Designing a nanobody against a bacterial MaoC family dehydratase

How can a few antibody loops hold a surface of helices, strands and loops where oily and polar groups lie side by side? Burying hydrocarbon can pay, but only if the shapes fit and polar groups stripped of water find new partners. Here a nanobody faces that problem on a bacterial MaoC family dehydratase. All structures and binding outcomes below are computed predictions, not assay results.

Target sequence: MVPARQGPLPLLRGARGCRGQEARHRGLRRDGRAEPVSKVAGKTYPQVETRLEADHVRAFAEAIGADPQAGVPPTYAAVYALFSTAVQLYGDEDAAVDFQHLLHSEQEFSWTRHPEVGETVLARGRVEEDVERRNLRFLTYATSVDSGGEPLCSSRMVNVIRG

Starting nanobody: DVQLVESGGGVVQPGGSLRLSCVASGYALLYIEFGWYRQAPGKEREKVAHILYGSPAVYADSAKGRFTISRDESKNTVYLQMNSLRPEDTAAYYCRAFSFLDSSFYWGQGTLVTVSS

Computed backbone of the complex, before any changes:
Amino acid sequence: MVPARQGPLPLLRGARGCRGQEARHRGLRRDGRAEPVSKVAGKTYPQVETRLEADHVRAFAEAIGADPQAGVPPTYAAVYALFSTAVQLYGDEDAAVDFQHLLHSEQEFSWTRHPEVGETVLARGRVEEDVERRNLRFLTYATSVDSGGEPLCSSRMVNVIRG
Amino acid sequence: DVQLVESGGGVVQPGGSLRLSCVASGYALLYIEFGWYRQAPGKEREKVAHILYGSPAVYADSAKGRFTISRDESKNTVYLQMNSLRPEDTAAYYCRAFSFLDSSFYWGQGTLVTVSS
């Protein structure tokens, strides 16, 4: 039920091979104007603390049709691993995320373990890639999540936005 | 299920004020963007205002200086304060939200605003 896909990001994974090159190749438009330089490529945002509150986890489980007594649904990572830090990206004027022209958003999560109800985790996000190609912006946001100083989860979100 | 419920529409005289409310349910914690749109009879739906988490509100030219969009995250509610209303503001007003969880827009049912003397 998570709106983002759980698993590989095939379209944008294919573009990963060009990630460094495309970040450096701000090509000219056909009208001769230079492409804008990304203000946020490589930018890291402050870490965010999330406590997996029992009532919030239960409400989320109910909303997605999961058993509210079965602990933390794996899709709750969208909350603690991604959305908790992604609001910093969306609110960053330099990132200028244009939701009216958002064509596609894909999300991938990876765990060493799942957190438990009541656990406090720390998430930190970084703009992994922000490149423009053929009037499409590919904005990749990666996060890492720790608990008690140990890695727990990571996420990667790719947004495709029409320019 | 995501549901948006608008309220606060009604009949007012020119120069009057109304406050519209939109309560979102379902995946309430992950609505990243709310907007107000309106559709007058025989016209296309047009944006009035939107508010994106962490950013200043954005208004259509017709609303600037008269309308204010705001958000109460504790109630998962977005408001549109409409002042100095004019007959041309008469329309059905719709709330729209973007849900981060499924990358989809959701619309409310609309609330009618009539401005007449």
């Amino acid at each position: 039920m998570v709106p983002a896909r759980q698993g590989p990001l095939p379209l944008l994974r294919g573009a990963r091979g060009c990630r460094g090159q495309e970040a450096r190749h701000r090509g000219l438009r056909r009208d001769g104007r230079a492409e804008p330089v990304s203000k946020v490529a490589g930018k890291t945002y402050p870490q965010v603390e999330t406590r997996l509150e029992a009532d919030h986890v239960r409400a989320f489980a109910e909303a997605i049709g999961a058993d509210p007594q079965a602990g933390v649904p794996p899709t709750y990572a969208a909350v603690y691993a991604l959305f908790s830090t992604a609001v910093q990206l969306y609110g960053d004027e330099d990132a200028a995320v244009d939701f009216q022209h958002l064509l596609h958003s894909e999300q991938e999560f990876s765990w060493t373990r799942h957190p438990e109800v009541g656990e406090t985790v720390l998430a930190r996000g970084r703009v992994e890639e922000d490149v423009e190609r053929r009037n499409l912006r590919f904005l990749t946001y990666a996060t890492s999540v720790d608990s008690g100083g140990e890695p727990l989860c990571s996420s990667r979100m790719v947004n495709v936005i029409r320019g | 299920d995501v549901q948006l419920v608008e309220s606060g529409g009604g009949v007012v005289q020119p120069g009057g004020s109304l406050r519209l409310s939109c309560v979102a349910s379902g995946y309430a914690l992950l609505y990243i963007e709310f907007g107000w749109y309106r559709q007058a009879p025989g016209k296309e739906r047009e944006k009035v205002a939107h508010i994106l988490y962490g950013s200043p509100a954005v208004y259509a030219d017709s609303a600037k200086g008269r309308f204010t969009i705001s958000r109460d995250e504790s109630k998962n509610t977005v408001y549109l304060q409409m002042n100095s209303l004019r007959p041309e503001d008469t329309a059905a007003y719709y709330c729209r939200a973007f849900s981060f969880l499924d990358s989809s827009f959701y619309w409310g049912q609309g609330t009618l605003v009539t401005v007449s003397s």

Residues are numbered sequentially along each chain, not by an antibody scheme. Mutations are always in the nanobody, and each candidate is compared with the baseline, the best design so far. The first baseline has no reliably modelled position on the target.

1. Problem: Tyr27 in CDR1 has no dependable contacts yet. What is your best estimate: does Tyr27→Leu strengthen, weaken or preserve binding? Solution: It weakens binding, by this estimate, and is dropped. The candidate also lacks a settled pose, so contacts cannot explain the loss.

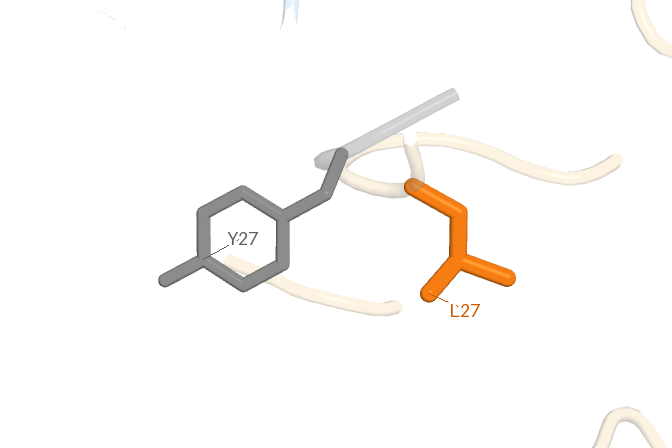
Tyr27→Leu has no target residue near enough to draw; close-ups show the old side chain in gray, the new in orange and target residues in blue. These views use one predicted model apiece and draw its polar contacts as dashes; the text counts only contacts that most of the models share.

2. Problem: Leu52 and Ser55 in CDR2 likewise have no known partners. After Leu52→Trp + Ser55→Ile, does the nanobody attach better? Solution: No, it is predicted to attach less well, and the baseline stays. The added hydrophobic bulk yields no trustworthy pose, and neither mutation can be blamed alone.

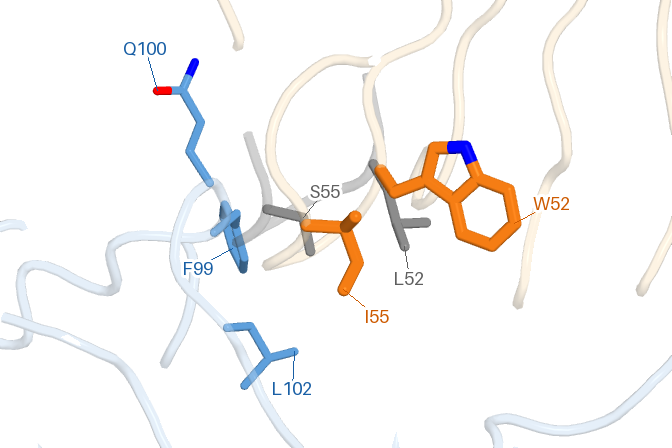
Leu52→Trp + Ser55→Ile, with target Phe99, Gln100 and Leu102.

3. Problem: Phe100 in CDR3 has no established contacts either. Could Phe100→Leu boost affinity? Solution: Yes, a large boost is predicted, and this becomes the baseline. A credible pose emerges, with Leu100 resting against target Phe83 and its backbone hydrogen-bonding to target Gln107. A branched aliphatic side chain may fit where a rigid ring does not, letting the main chain reach its polar partner.

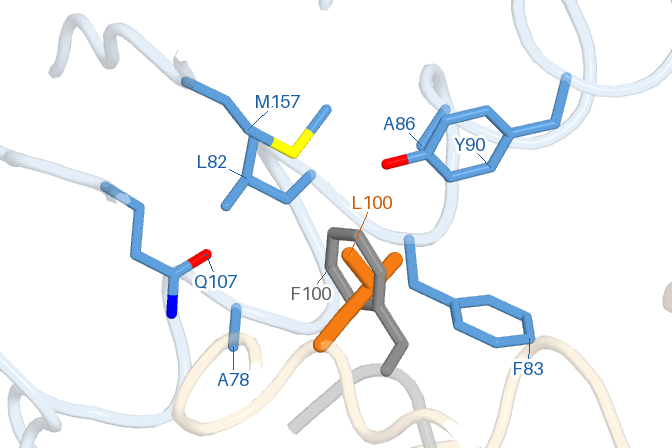
Phe100→Leu, with target residues including Leu82, Phe83 and Gln107.

4. Problem: Tyr27 now grazes target His56, Ala59, Phe60 and Ala63. Would you expect Tyr27→Asn to strengthen, weaken or preserve binding? Solution: It weakens binding greatly, by this estimate, and is set aside. The pose becomes uncertain. The ring may help steady this arrangement, although its light contacts hardly explain so large a loss.

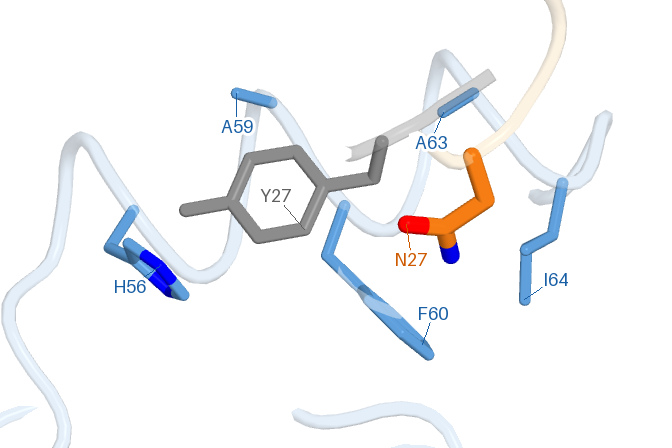
Tyr27→Asn, with target His56, Ala59, Phe60, Ala63 and Ile64.

5. Problem: Tyr31 in CDR1 only brushes target Phe83. Does Tyr31→Ser make the nanobody attach better? Solution: No, predicted attachment is about as before, so Tyr31 stays. The pose shifts, and serine brushes the same residue. The aromatic ring apparently adds little here.

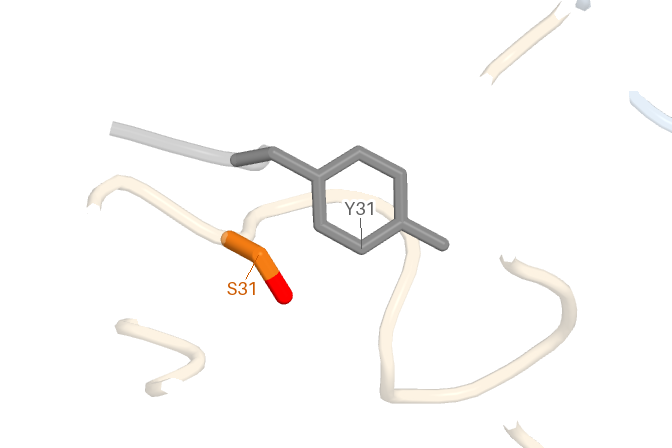
Tyr31→Ser, with no target residue close enough to draw.

6. Problem: Asp102 in CDR3 lightly touches target Arg5 and Gln107. Could Asp102→Glu raise affinity? Solution: No, it likely reduces binding in the model and is not kept. The nanobody shifts, and glutamate finds no lasting partner. Since the charge is unchanged, the extra methylene may misplace the carboxylate or alter the loop.

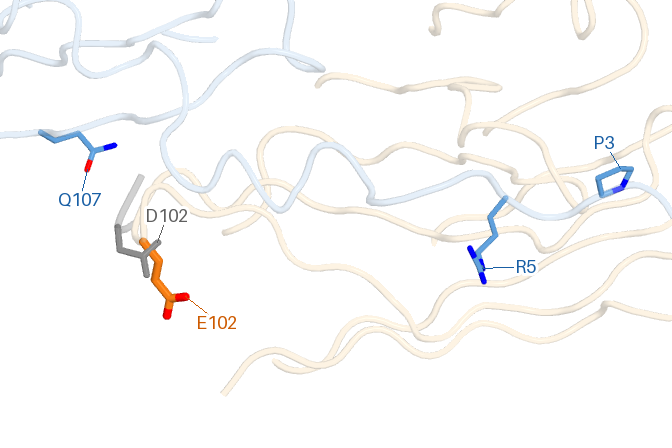
Asp102→Glu, with target Pro3, Arg5 and Gln107.

7. Problem: Tyr27 still skims target His56, Ala59, Phe60 and Ala63. By your estimate, does Tyr27→Thr strengthen, weaken or preserve binding? Solution: Predicted binding weakens sharply, and the baseline holds. No reliable pose remains. Threonine offers a hydroxyl but lacks tyrosine's reach and flat face, which may matter in this arrangement.

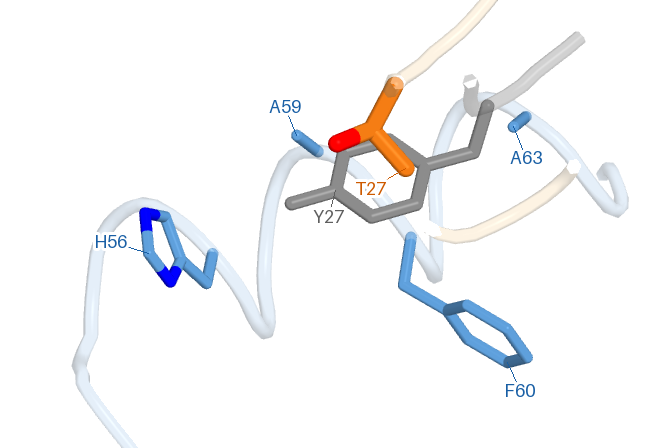
Tyr27→Thr, with target His56, Ala59, Phe60 and Ala63.

8. Problem: Leu52 lies against target Tyr90 and Phe99, while Ser104 in CDR3 makes no steady contact. Is attachment better after Leu52→Ser + Ser104→Thr? Solution: No, it is modelled as poorer, and both mutations are discarded. The pose is no longer dependable. Small, polar serine may serve two aromatic rings badly, but the threonine could also be responsible.

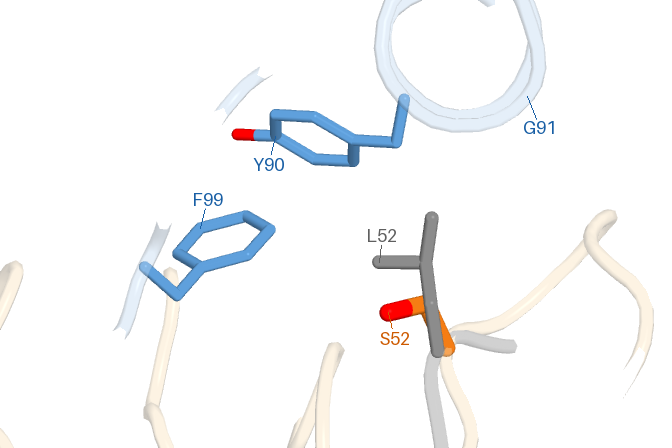
Leu52→Ser, one of the two mutations, with target Tyr90, Gly91 and Phe99.

9. Problem: In CDR3, Leu100 packs against target Phe83 and Leu101 against target Phe60, and both backbones hydrogen-bond to target Gln107. Could Leu100→Tyr + Leu101→Ser boost binding? Solution: No, a large drop is predicted, and both leucines stay. The candidate has no convincing pose. Returning a ring to position 100 may spoil the fit, and serine removes nonpolar surface at 101, but the two effects cannot be separated.

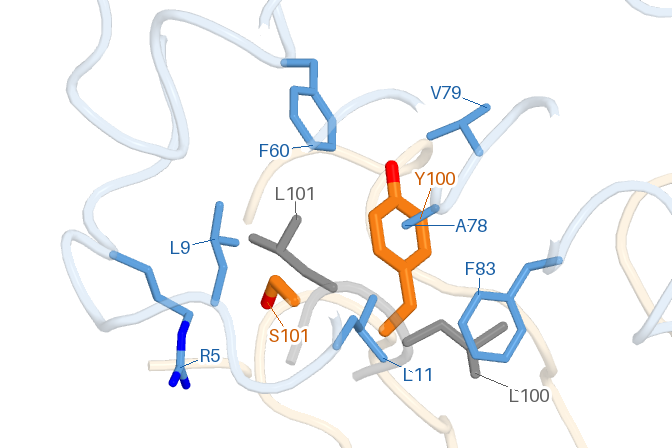
Leu100→Tyr + Leu101→Ser, with target residues including Phe60, Ala78, Val79 and Phe83.

10. Problem: Leu52 sits against target Tyr90 and Phe99. Would Leu52→Phe strengthen, weaken or preserve binding? Solution: It weakens binding greatly, by this estimate, and is rejected. The model no longer places the nanobody with confidence. Aromatic neighbours might seem to invite another ring, but there is probably too little room for one.

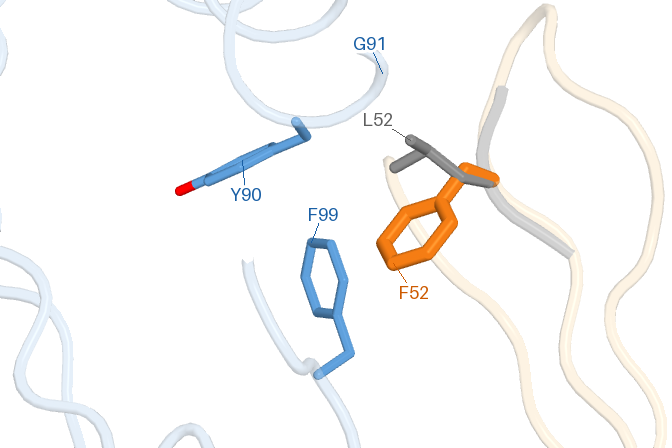
Leu52→Phe, with target Tyr90, Gly91 and Phe99.

11. Problem: Tyr27 makes its glancing contacts with target His56, Ala59, Phe60 and Ala63. Does the nanobody attach better with Tyr27→Arg? Solution: No, it is predicted to attach far less well, leaving the baseline unchanged. Again the pose is uncertain. Like asparagine and threonine, arginine lacks the aromatic ring this baseline seems to depend on, so length alone appears insufficient.

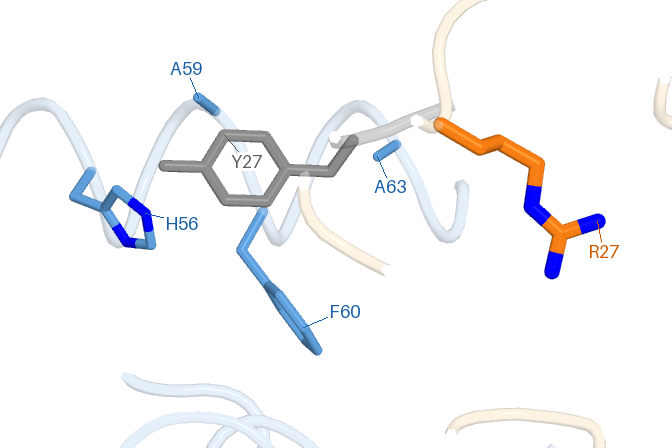
Tyr27→Arg, with target His56, Ala59, Phe60 and Ala63.

12. Problem: Leu52 contacts target Tyr90 and Phe99, and Phe105 in CDR3 rests on target Leu102. Could Leu52→Val + Phe105→Asn boost affinity? Solution: Yes, binding is predicted to improve, and the pair enters the baseline. The pose shifts: Val52 meets target Val87, Tyr90, Gly91 and Phe99, while Asn105 hydrogen-bonds to the backbone of target Phe99. Nanobody Tyr37 gains target Gln100, and nanobody Arg96 gains both Phe99 and Gln100, although nanobody Leu30 loses target Phe60. Smaller side chains may let the nanobody settle closer to this target loop, but neither mutation earns the credit alone.

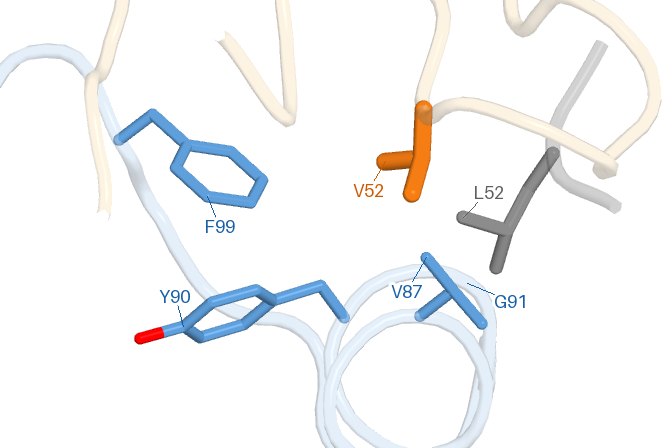
Leu52→Val, one of the two mutations, with target Val87, Tyr90, Gly91 and Phe99.

13. Problem: Ile32 in CDR1 nestles among target Phe83, Ala86, Val87 and Tyr90. Do you estimate that Ile32→Met strengthens, weakens or preserves binding? Solution: Computed binding weakens greatly, so Ile32 stays. No dependable pose survives. Both side chains are hydrophobic, suggesting that this helical surface suits compact, branched isoleucine better than long, flexible methionine.

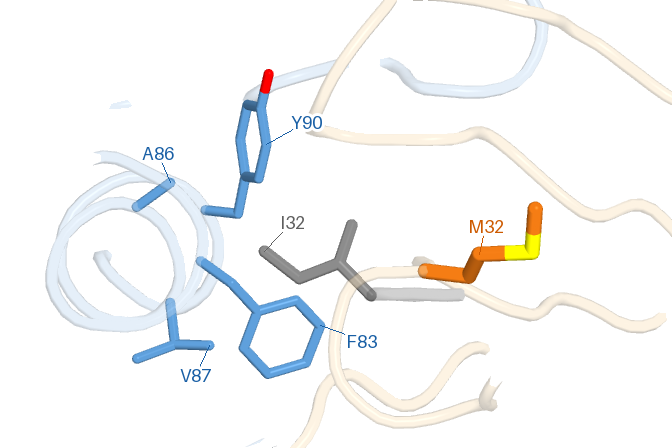
Ile32→Met, with target Phe83, Ala86, Val87 and Tyr90.

14. Problem: In the current baseline, Tyr27 packs against target Ala63. Does the nanobody attach better after Tyr27→Asn? Solution: Yes, it is predicted to attach far better, and this is the new baseline. The pose shifts, and Asn27 makes no steady target contact, so its contacts do not explain the gain. The same mutation was strongly unfavorable in candidate 4, before Val52 and Asn105 arrived. Perhaps the ring steadies the earlier arrangement but holds this one back from a better fit.

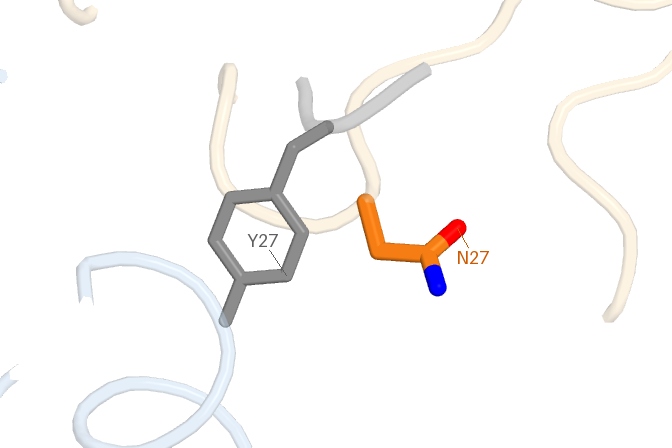
Tyr27→Asn, with no target residue within drawing range.

15. Problem: Val52 packs against target Tyr90, Gly91 and Phe99. Could Val52→Phe boost binding? Solution: No, a large reduction is predicted, and valine is retained. The pose becomes unreliable, as in candidate 10. Phenylalanine fares badly on both baselines, which suggests a real limit on space here.

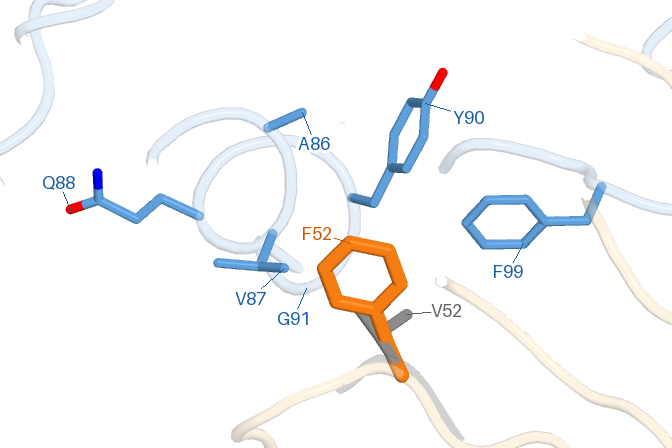
Val52→Phe, with target residues including Val87, Tyr90, Gly91 and Phe99.

The best design is candidate 14, carrying Tyr27→Asn + Leu52→Val + Phe100→Leu + Phe105→Asn. It is predicted to bind far better than the starting nanobody, with a confidently modelled interface.

Final nanobody: DVQLVESGGGVVQPGGSLRLSCVASGNALLYIEFGWYRQAPGKEREKVAHIVYGSPAVYADSAKGRFTISRDESKNTVYLQMNSLRPEDTAAYYCRAFSLLDSSNYWGQGTLVTVSS

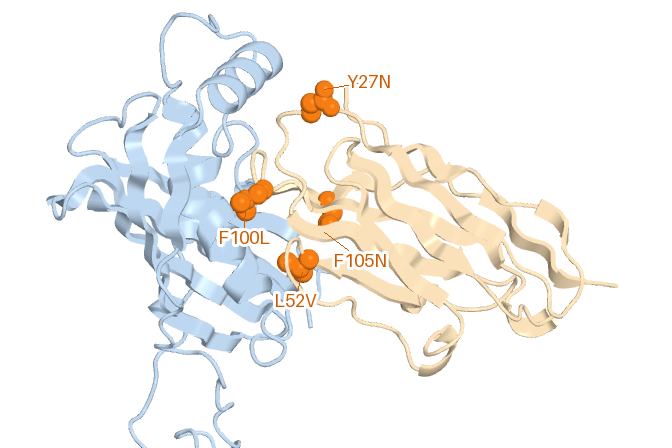
The whole final complex, with the target in pale blue, the nanobody in pale orange and the side chains that differ from the start as orange spheres.

What does this target want from a binder? The predictions favor compact hydrophobic side chains against its helices. Nanobody Ile32 covers target Phe83, Ala86, Val87 and Tyr90; Leu100 meets target Leu82 and Phe83; and Val52 fits against target Tyr90, Gly91 and Phe99. Nanobody Ala28, Leu30, Tyr53 and Phe98 extend this packing, though none is tested by mutation.

Along the target's strand and loop, the predictions favor well-placed hydrogen bonds. The nanobody's Leu100 backbone bonds to target Gln107, Ser103 to target Gln107 and the Ser105 backbone, and Asn105 to the backbones of target Phe99 and Leu102. Nanobody Glu33, His50 and Arg96 surround target Phe99, while Arg96 and framework residues Tyr37 and Trp107 pack against target Gln100.

In the nanobody, the predictions argue against aromatic rings at 52 and 100, methionine at 32 and lengthening Asp102 to glutamate. Position 31 tolerates serine on the baseline tested. Position 27 depends on its context: the predictions favor tyrosine with Leu52, Leu100 and Phe105, but asparagine once Val52 and Asn105 are in place, so a discarded mutation can deserve another try after the pose moves.